# Side-chain replacements in a minibinder against a bacterial DUF3800 protein

The binder covered a mostly helical surface of a bacterial DUF3800 domain-containing protein, where aromatic and aliphatic side chains lay among charged and polar ones. All structures were predicted, and every statement about binding rests on computed assessments of their interfaces, not on measurements.

Target sequence: MAERLNLHIDETGNQDLSEGRYLVAVVLHDHSADIEDAIARYRARLSEAGLPDVPFHGKDLLHGNEGYANVSPGDRKRLLTQLSRFVRELPISFFALRYDGATVHNRNELEARLRRDLALLIFDSLSYFQAFDAIAVYYDNGQGAVSAALHDALDFVLAKNVADYRHADPNARRLLQVADYVCTVLRVSEDYDAGRQSRTHERFFGNRRNFTQSFKKQLDRKAFA

Starting 93-residue minibinder: SVEYMLKELLKKRSKLMQVFDALFKEVMKKPEKKRKLGLYAMEALLPKIVDAFQLMESIARNGLMGYEELMKLADNYIEEFEEEMREIREAVS

Here is the predicted structure of the unmutated complex.
């Protein structure tokens, strides 16, 4: 049986660094590790609590937009808590790459840095990545710099066939939502560390200690080695 | 054409990285002290290879060199990197 590694990518910020920062998160899932039981338990918990299974999107949850437009702030907070628990139960890991507009100034520079940093990251765990027969890359929004950089780094270091799967099945779509969650927590963490947290952040995550203990520390346990 | 130069650079990169991978496999078989030494040296080498090929791709895309000149530059880089890899292999022997 061929072993497959699934990579699920999300990002926050603009690739031209116009927002002064950019973050990309990659959620890793060994395809052989079952996630359907965890998904079923998560859905059962939502149903029992009377909460809707809205596809997760951090910005929309925090501000009550789109699929969250008819979900009360209190219920959106309960949804966030349930999602955090779901992520803890999943057999996944993640890594993230962060860039500051003070040191990375445009899209071309970002792409070059991403290619370099991804190649190094893959090499640091080369035996792990080499153990898979196939690597599937899922990336929902199609921004070219991240996809190009990741494919080049994988081809550069692994010298293996890498499959690009842009048509996500339901399980891949769920893990793309987890990647969005990773981006959300990491970006919020930056804001808390800098004292820039908004009143909305405090409403949903609490004070800095509550955020760190209930969200950031729990997520960090999933950090890829 | 630019596309032809980029294809030839990719072929050279692929061959170099096969040598790099072979060295990695040799280093992974060494006892812990020598393995850590070899992996540290390879980790230092990899970004040099990445930077060199990014530079050569930029040269090709911006028309800054002709085919023969660029291939000579690539061969010089590859020779330098292969020498570094031979030094790593010897150091962990």
């Amino acid at each position: 049986m061929a072993e497959r590694l699934n990579l699920h990518i999300d990002e926050t910020g603009n690739q031209d660094l116009s927002e002064g920062r950019y973050l990309v998160a990659v959620v890793l899932h060994d395809h052989s590790a079952d996630i359907e039981d965890a998904i079923a338990r998560y859905r059962a918990r939502l149903s029992e609590a009377g909460l809707p299974d809205v596809p997760f999107h951090g910005k929309d949850l925090l501000h009550g937009n789109e699929g969250y437009a008819n979900v009360s702030p209190g219920d959106r907070k309960r949804l966030l808590t349930q999602l955090s628990r779901f992520v803890r139960e999943l057999p996944i890991s993640f890594f993230a790459l962060r860039y500051d507009g003070a040191t990375v100034h445009n899209r071309n520079e970002l792409e070059a840095r991403l290619r370099r940093d991804l190649a190094l990251l893959i090499f640091d765990s080369l035996s792990y990545f080499q153990a898979f027969d196939a690597i599937a890359v899922y990336y929902d929004n199609g921004q070219g710099a991240v996809s190009a950089a990741l494919h080049d780094a994988l081809d550069f270091v692994l010298a293996k066939n890498v499959a690009d799967y842009r048509h996500a099945d339901p399980n891949a779509r769920r893990l793309l939502q987890v990647a969005d969650y990773v981006c959300t927590v990491l970006r919020v963490s930056e804001d808390y560390d800098a004292g820039r947290q908004s009143r909305t952040h405090e409403r949903f995550f609490g004070n800095r200690r509550n955020f760190t203990q209930s969200f950031k520390k729990q997520l960090d346990r999933k950090a890829f080695a | 054409s630019v596309e032809y130069m980029l294809k030839e650079l990719l072929k050279k990169r692929s061959k170099l990285m096969q040598v790099f991978d072979a060295l990695f496999k040799e280093v992974m078989k060494k006892p812990e002290k020598k393995r850590k030494l070899g992996l540290y040296a390879m980790e230092a080498l990899l970004p040099k290879i990445v930077d060199a090929f990014q530079l050569m791709e930029s040269i090709a895309r911006n028309g800054l060199m002709g085919y023969e000149e660029l291939m000579k530059l690539a061969d010089n880089y590859i020779e330098e990197f292969e020498e570094e890899m031979r030094e790593i292999r010897e150091a962990v022997s």

The binder's first two helices met target L120, F123, L126 and F156, with polar contacts to target R115, R116, Q130, D152 and D155. Each variant was made from the best design so far, called the reference, and compared with it. All replacements were in the binder, and all residues numbered above 100 belong to the target.

Variant 1. Two replacements were made in helix 2: L to M at position 46 and V to M at position 50. L46 had rested against target L120 and F123, and V50 against R116 and F156. The pair was predicted to weaken binding greatly, and the starting design remained the reference. No reliable bound arrangement emerged. The longer, more flexible methionines may have fitted this surface poorly, although their effects could not be separated.

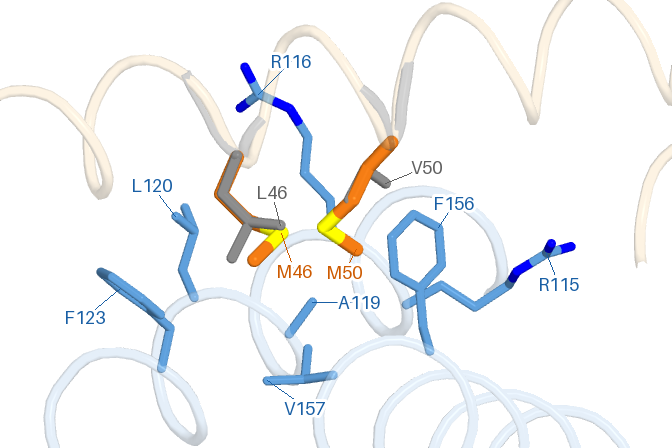
L to M at position 46 and V to M at position 50, overlaid on the reference pose near target R116, L120, F123 and F156, with old side chains gray, new ones orange and target residues blue. These views use one predicted model apiece and draw its polar contacts as dashes; some don't hold up in repeat predictions, and the text doesn't count them.

Variant 2. The replacement was F to W at position 20, in helix 1, where the phenylalanine lay against target F123. It was predicted to be very harmful and was dropped. The binder could not be placed with confidence, suggesting that the site had too little room for the larger indole ring.

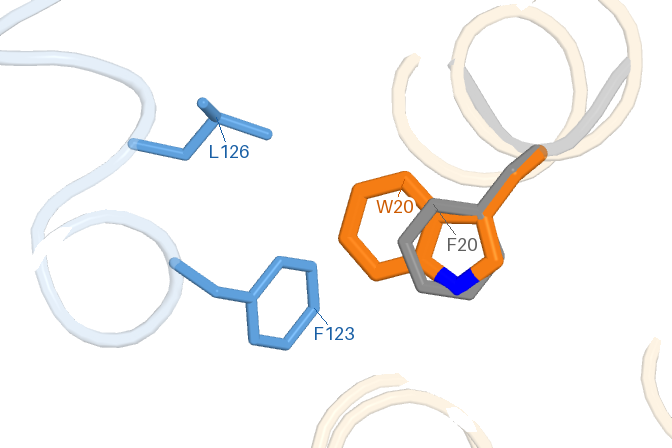
F to W at position 20, overlaid on the reference pose beside target F123 and L126.

Variant 3. D to N at position 21 was combined with F to N at position 53. D21, in helix 1, had hydrogen-bonded to target Q130, while F53, in helix 2, had no consistent target contact. Predicted binding strengthened greatly, and this variant became the reference. N21 kept the Q130 bond and added one to the backbone of target V157, while N53 settled against F156. Salt bridges from binder R13 to target D155 and binder E57 to target R115 were lost. Unlike aspartate, asparagine can donate a hydrogen bond to a backbone carbonyl, and a smaller residue at 53 may have eased the fit against F156. Neither replacement could be credited alone.

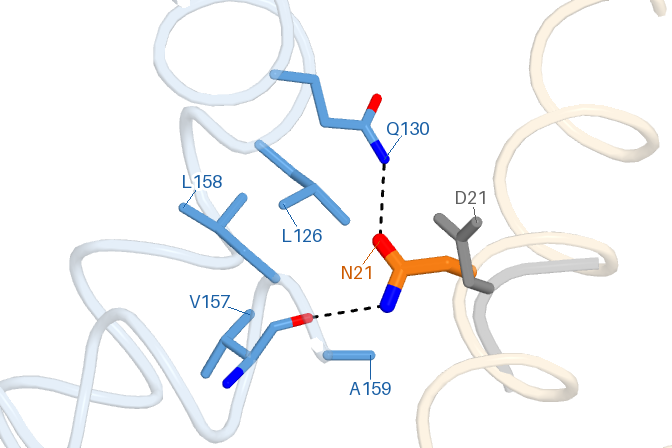
D to N at position 21, with target L126, Q130, V157 and A159.

Variant 4. Helix 1 received F to L at position 20 and F to S at position 24. Both rings had contacted target F123, and F24 also reached L126 and Q130. A large weakening of binding was predicted, so the reference stood. L20 still met F123, but S24 only grazed F123 and L126, and losses elsewhere included the bond from binder N21 to target Q130. Shrinking both side chains probably left this hydrophobic patch poorly covered.

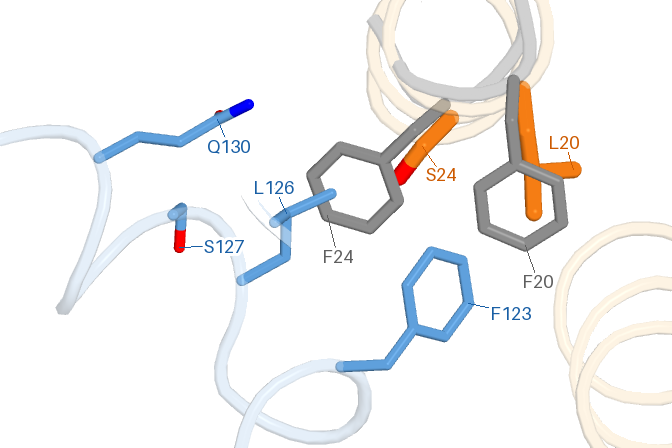
F to L at position 20 and F to S at position 24, with target F123, L126, S127 and Q130.

Variant 5. M to S at position 17 accompanied V to W at position 50. M17 had lain against target F156 and A159, and V50 against R116 and F156. The combination was predicted to be very harmful and was not kept. The modelled complex was too uncertain to assign contacts. Serine may have removed nonpolar cover from F156, tryptophan may have crowded it, or both.

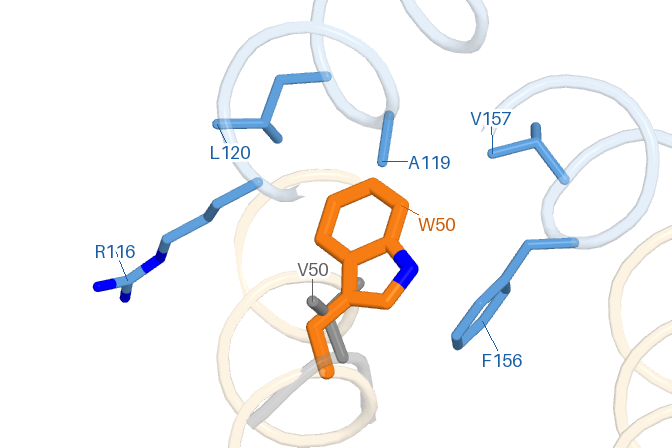
V to W at position 50, overlaid on the reference pose near target R116, L120 and F156.

Variant 6. The single replacement was R to L at position 13, in helix 1. The arginine had formed a salt bridge with target D152 and leaned on F156. Leucine was predicted to weaken binding sharply and was discarded. No dependable pose was obtained. A short, branched side chain may have been unable to match arginine's reach or its flat, polar end beside an aromatic ring and acidic residues.

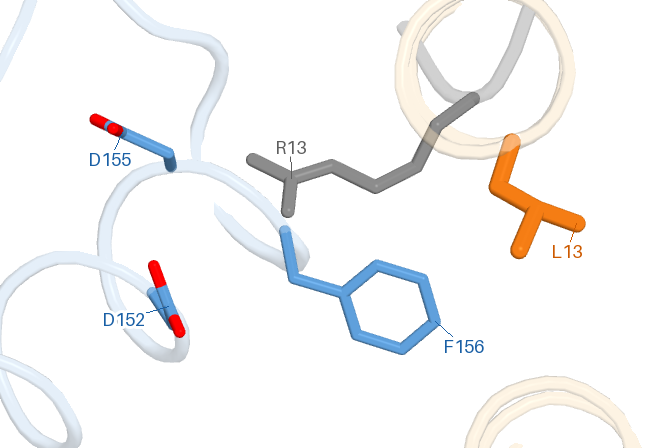
R to L at position 13, with target D152, D155 and F156.

Variant 7. R to L at position 13 was paired with L to S at position 39. R13 had engaged target D152 and F156, whereas L39, in helix 2, only brushed F123. Predicted binding was far weaker, and the reference was unchanged. The binder's placement was again uncertain. Because L13 alone had produced a large loss, little could be concluded about S39.

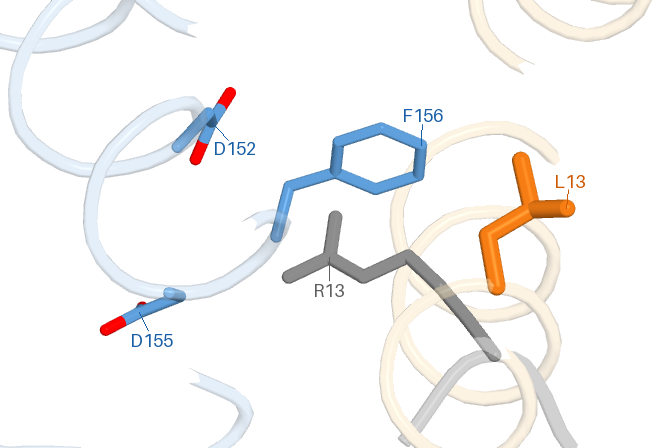
R to L at position 13 in the double variant, with target D152, D155 and F156.

Variant 8. The replacement was Q to S at position 54, in helix 2, where glutamine made only marginal contact with target A112 and R115. It was predicted to be harmful and was not retained. S54 had no consistent partner, and binder V50 lost its contact with target R116. The longer glutamine may have helped seat this end of the helix.

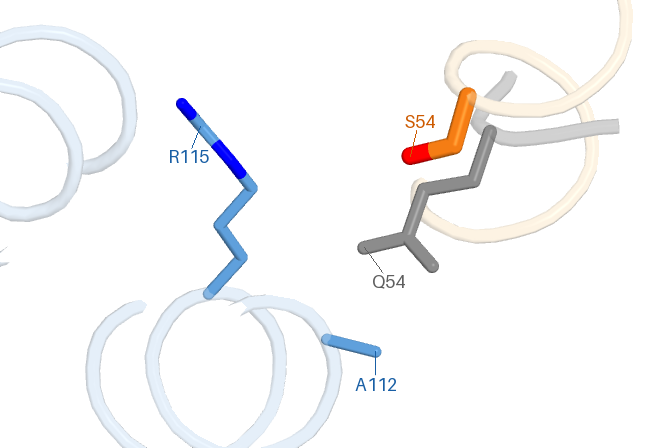
Q to S at position 54, with target A112 and R115.

Variant 9. L to M at position 39 was combined with L to E at position 46. L39 had skimmed target F123, while L46 sat against A119, L120 and F123. The pair was predicted to weaken binding greatly and was dropped. No reliable complex was modelled. The cost of burying a carboxylate among nonpolar residues was a plausible cause, although E46 was not tested alone.

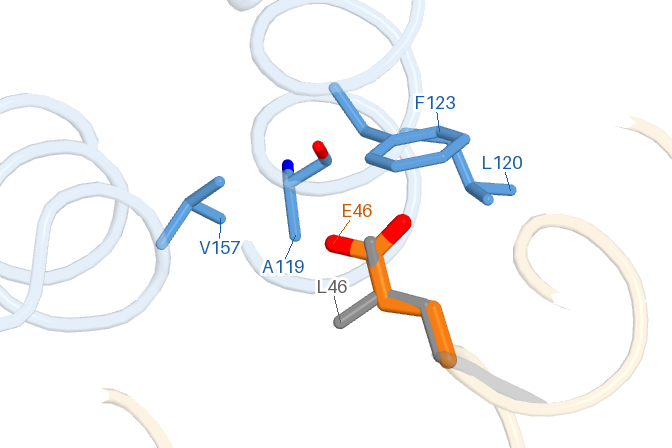
L to E at position 46, overlaid on the reference pose near target A119, L120 and F123.

Variant 10. The replacement was F to W at position 24, whose ring had contacted target F123, L126 and Q130. It was predicted to be harmless but brought no clear gain, so F24 stayed. W24 kept F123 and L126 and met S127 in place of Q130, while binder P47 gained contact with target R116. Unlike position 20, this site appeared to have room for either aromatic ring.

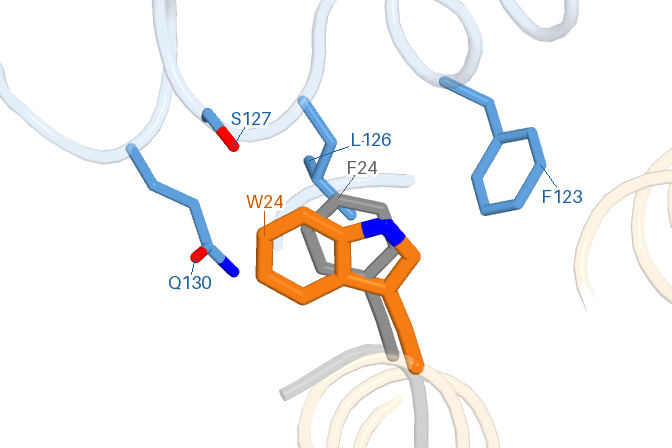
F to W at position 24, with target F123, L126, S127 and Q130.

Variant 11. Helix 2 received E to R at position 43. The glutamate had rested on target F123, close to the similarly charged D124. The replacement was predicted to strengthen binding and entered the reference. R43 formed a salt bridge with D124 and lay against L120 and F123. The gain probably came from turning repulsion into attraction while the long side chain covered more nonpolar surface.

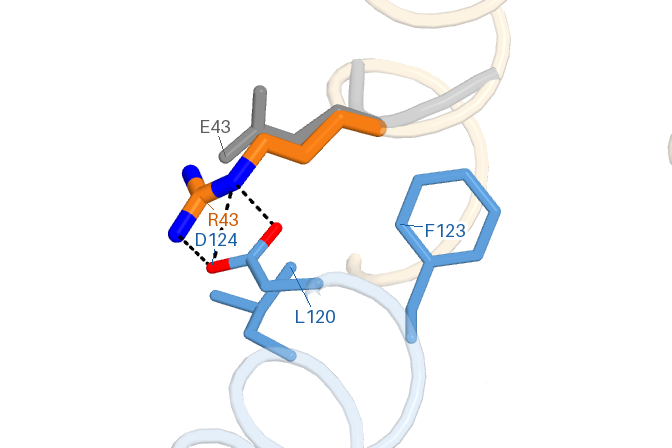
E to R at position 43, with target L120, F123 and D124.

Variant 12. The replacement was N to L at position 21, where asparagine had hydrogen-bonded to target Q130 and the V157 backbone. Predicted binding was essentially unchanged, and the reference kept N21. L21 nestled against target L126 and A159 instead. Nonpolar contact apparently compensated for the lost hydrogen bonds.

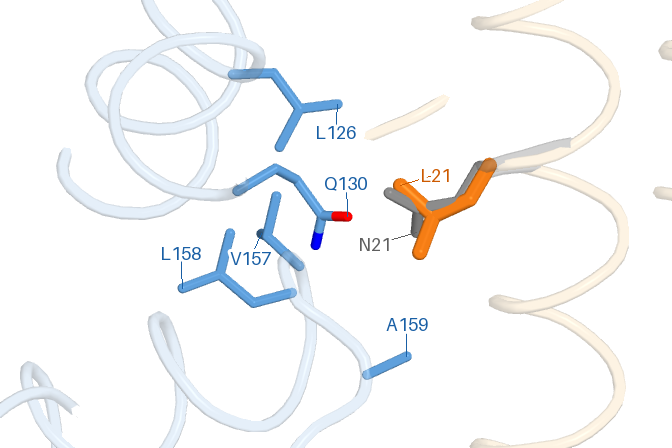
N to L at position 21, with target L126, Q130, V157 and A159.

Variant 13. N to L at position 21 was joined by M to I at position 42. N21 had bonded to target Q130 and V157, and M42, in helix 2, had contacted F123. Together they were predicted to be harmful, and neither was kept. I42 still met F123, but L21 made only glancing contacts, and binder N53 lost target F156. Since L21 alone had been neutral, the comparison implicated I42, at least in this pairing. Its branching near the backbone may have shifted how the helices sat.

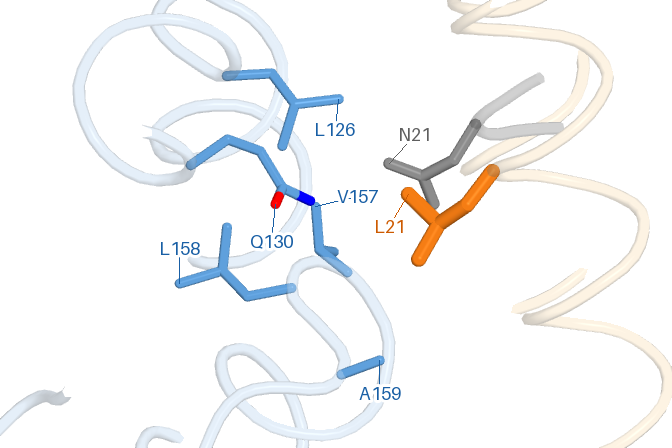
N to L at position 21 in the double variant, with target L126, Q130, V157, L158 and A159.

Variant 14. S to M at position 14 was combined with P to R at position 47. S14 had scarcely reached target A159, while P47 lay against R116 and L120. The pair was predicted to be helpful and was carried into the reference. M14 extended onto target loop residues A159 and K160. R47 kept proline's partners, despite bringing a positive charge near R116. Binder R13 lost its salt bridge to target D152, and binder L46 its contact with A119. Better loop coverage or removal of a proline from helix 2 may have outweighed these costs, but the contributions were not isolated.

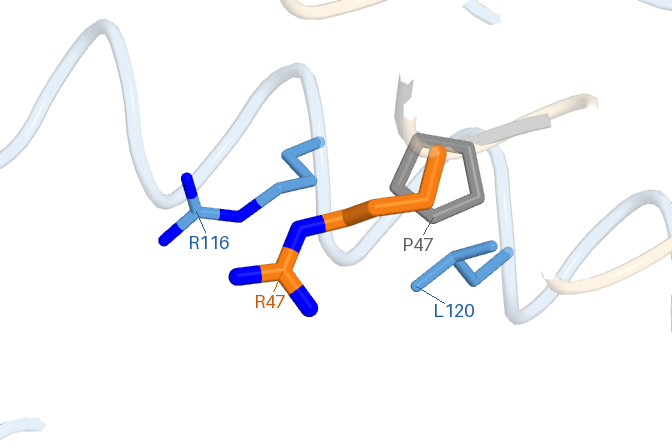
P to R at position 47, with target R116 and L120.

Variant 15. The replacement was R to Y at position 13, where arginine now contacted only target F156. The prediction was neutral, and R13 was retained. Y13 also lay against F156. Binder M14 and Q18 gained contacts with target D155 and A159, respectively, while binder V50 lost F156. A long side chain with a flat, polar end may have suited this site better than leucine, although leucine was tested in an earlier reference that still had the D152 salt bridge.

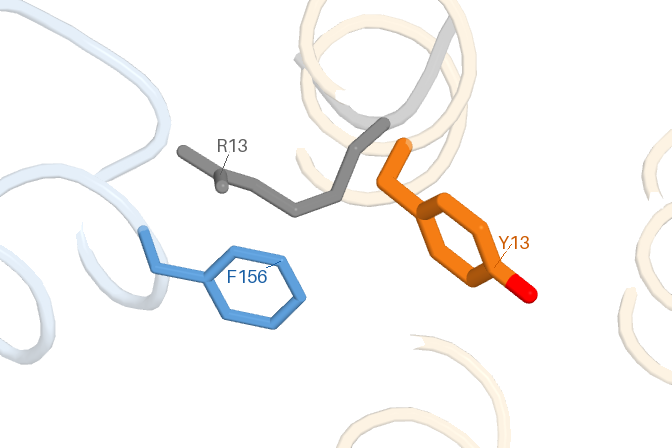
R to Y at position 13, with target F156.

Variant 16. F to L at position 24 accompanied N to V at position 53. F24 had covered target F123, L126 and Q130, and N53 had touched F156. Binding was predicted to weaken greatly, leaving the reference in place. L24 kept F123 and L126, and V53 kept F156. However, binder M14 and M17 lost their contacts with the target loop, while binder Q54 and E57 engaged target R115. This suggested that the binder had tilted away from the loop, though either replacement could have been responsible.

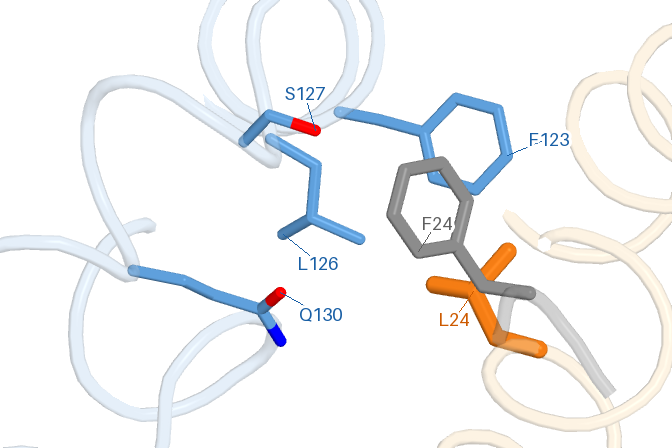
F to L at position 24, with target F123, L126, S127 and Q130.

The best design overall was variant 14, which was predicted to bind far more strongly than the start. It carried S to M at position 14, D to N at position 21, E to R at position 43, P to R at position 47 and F to N at position 53.

Final sequence: SVEYMLKELLKKRMKLMQVFNALFKEVMKKPEKKRKLGLYAMRALLRKIVDANQLMESIARNGLMGYEELMKLADNYIEEFEEEMREIREAVS

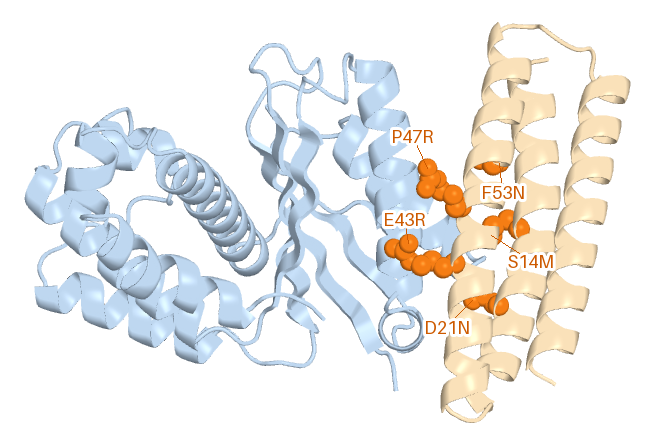
The final complex, with the target pale blue, the binder pale orange and side chains that differ from the start shown as orange spheres.

The predictions favored close hydrophobic coverage of target L120, F123 and F156, supplied by binder M17, F20, F24, M42, L46, I49 and V50. Phenylalanine was preferred to tryptophan at position 20, whereas position 24 accepted either ring. Around this core, they favored arginine at 43 opposite target D124, arginine or tyrosine at 13, asparagine or leucine at 21, and glutamine over serine at 54. N53 was supported only alongside N21, and the loop-contacting M14 only alongside R47.

The predictions argued against an acidic residue facing target D124, leucine at binder position 13 and, alongside L21, isoleucine at 42. On the less direct evidence of paired replacements, they also disfavored smaller side chains at 17, 20 and 24, methionine or glutamate at 46, and bulkier residues than valine at 50.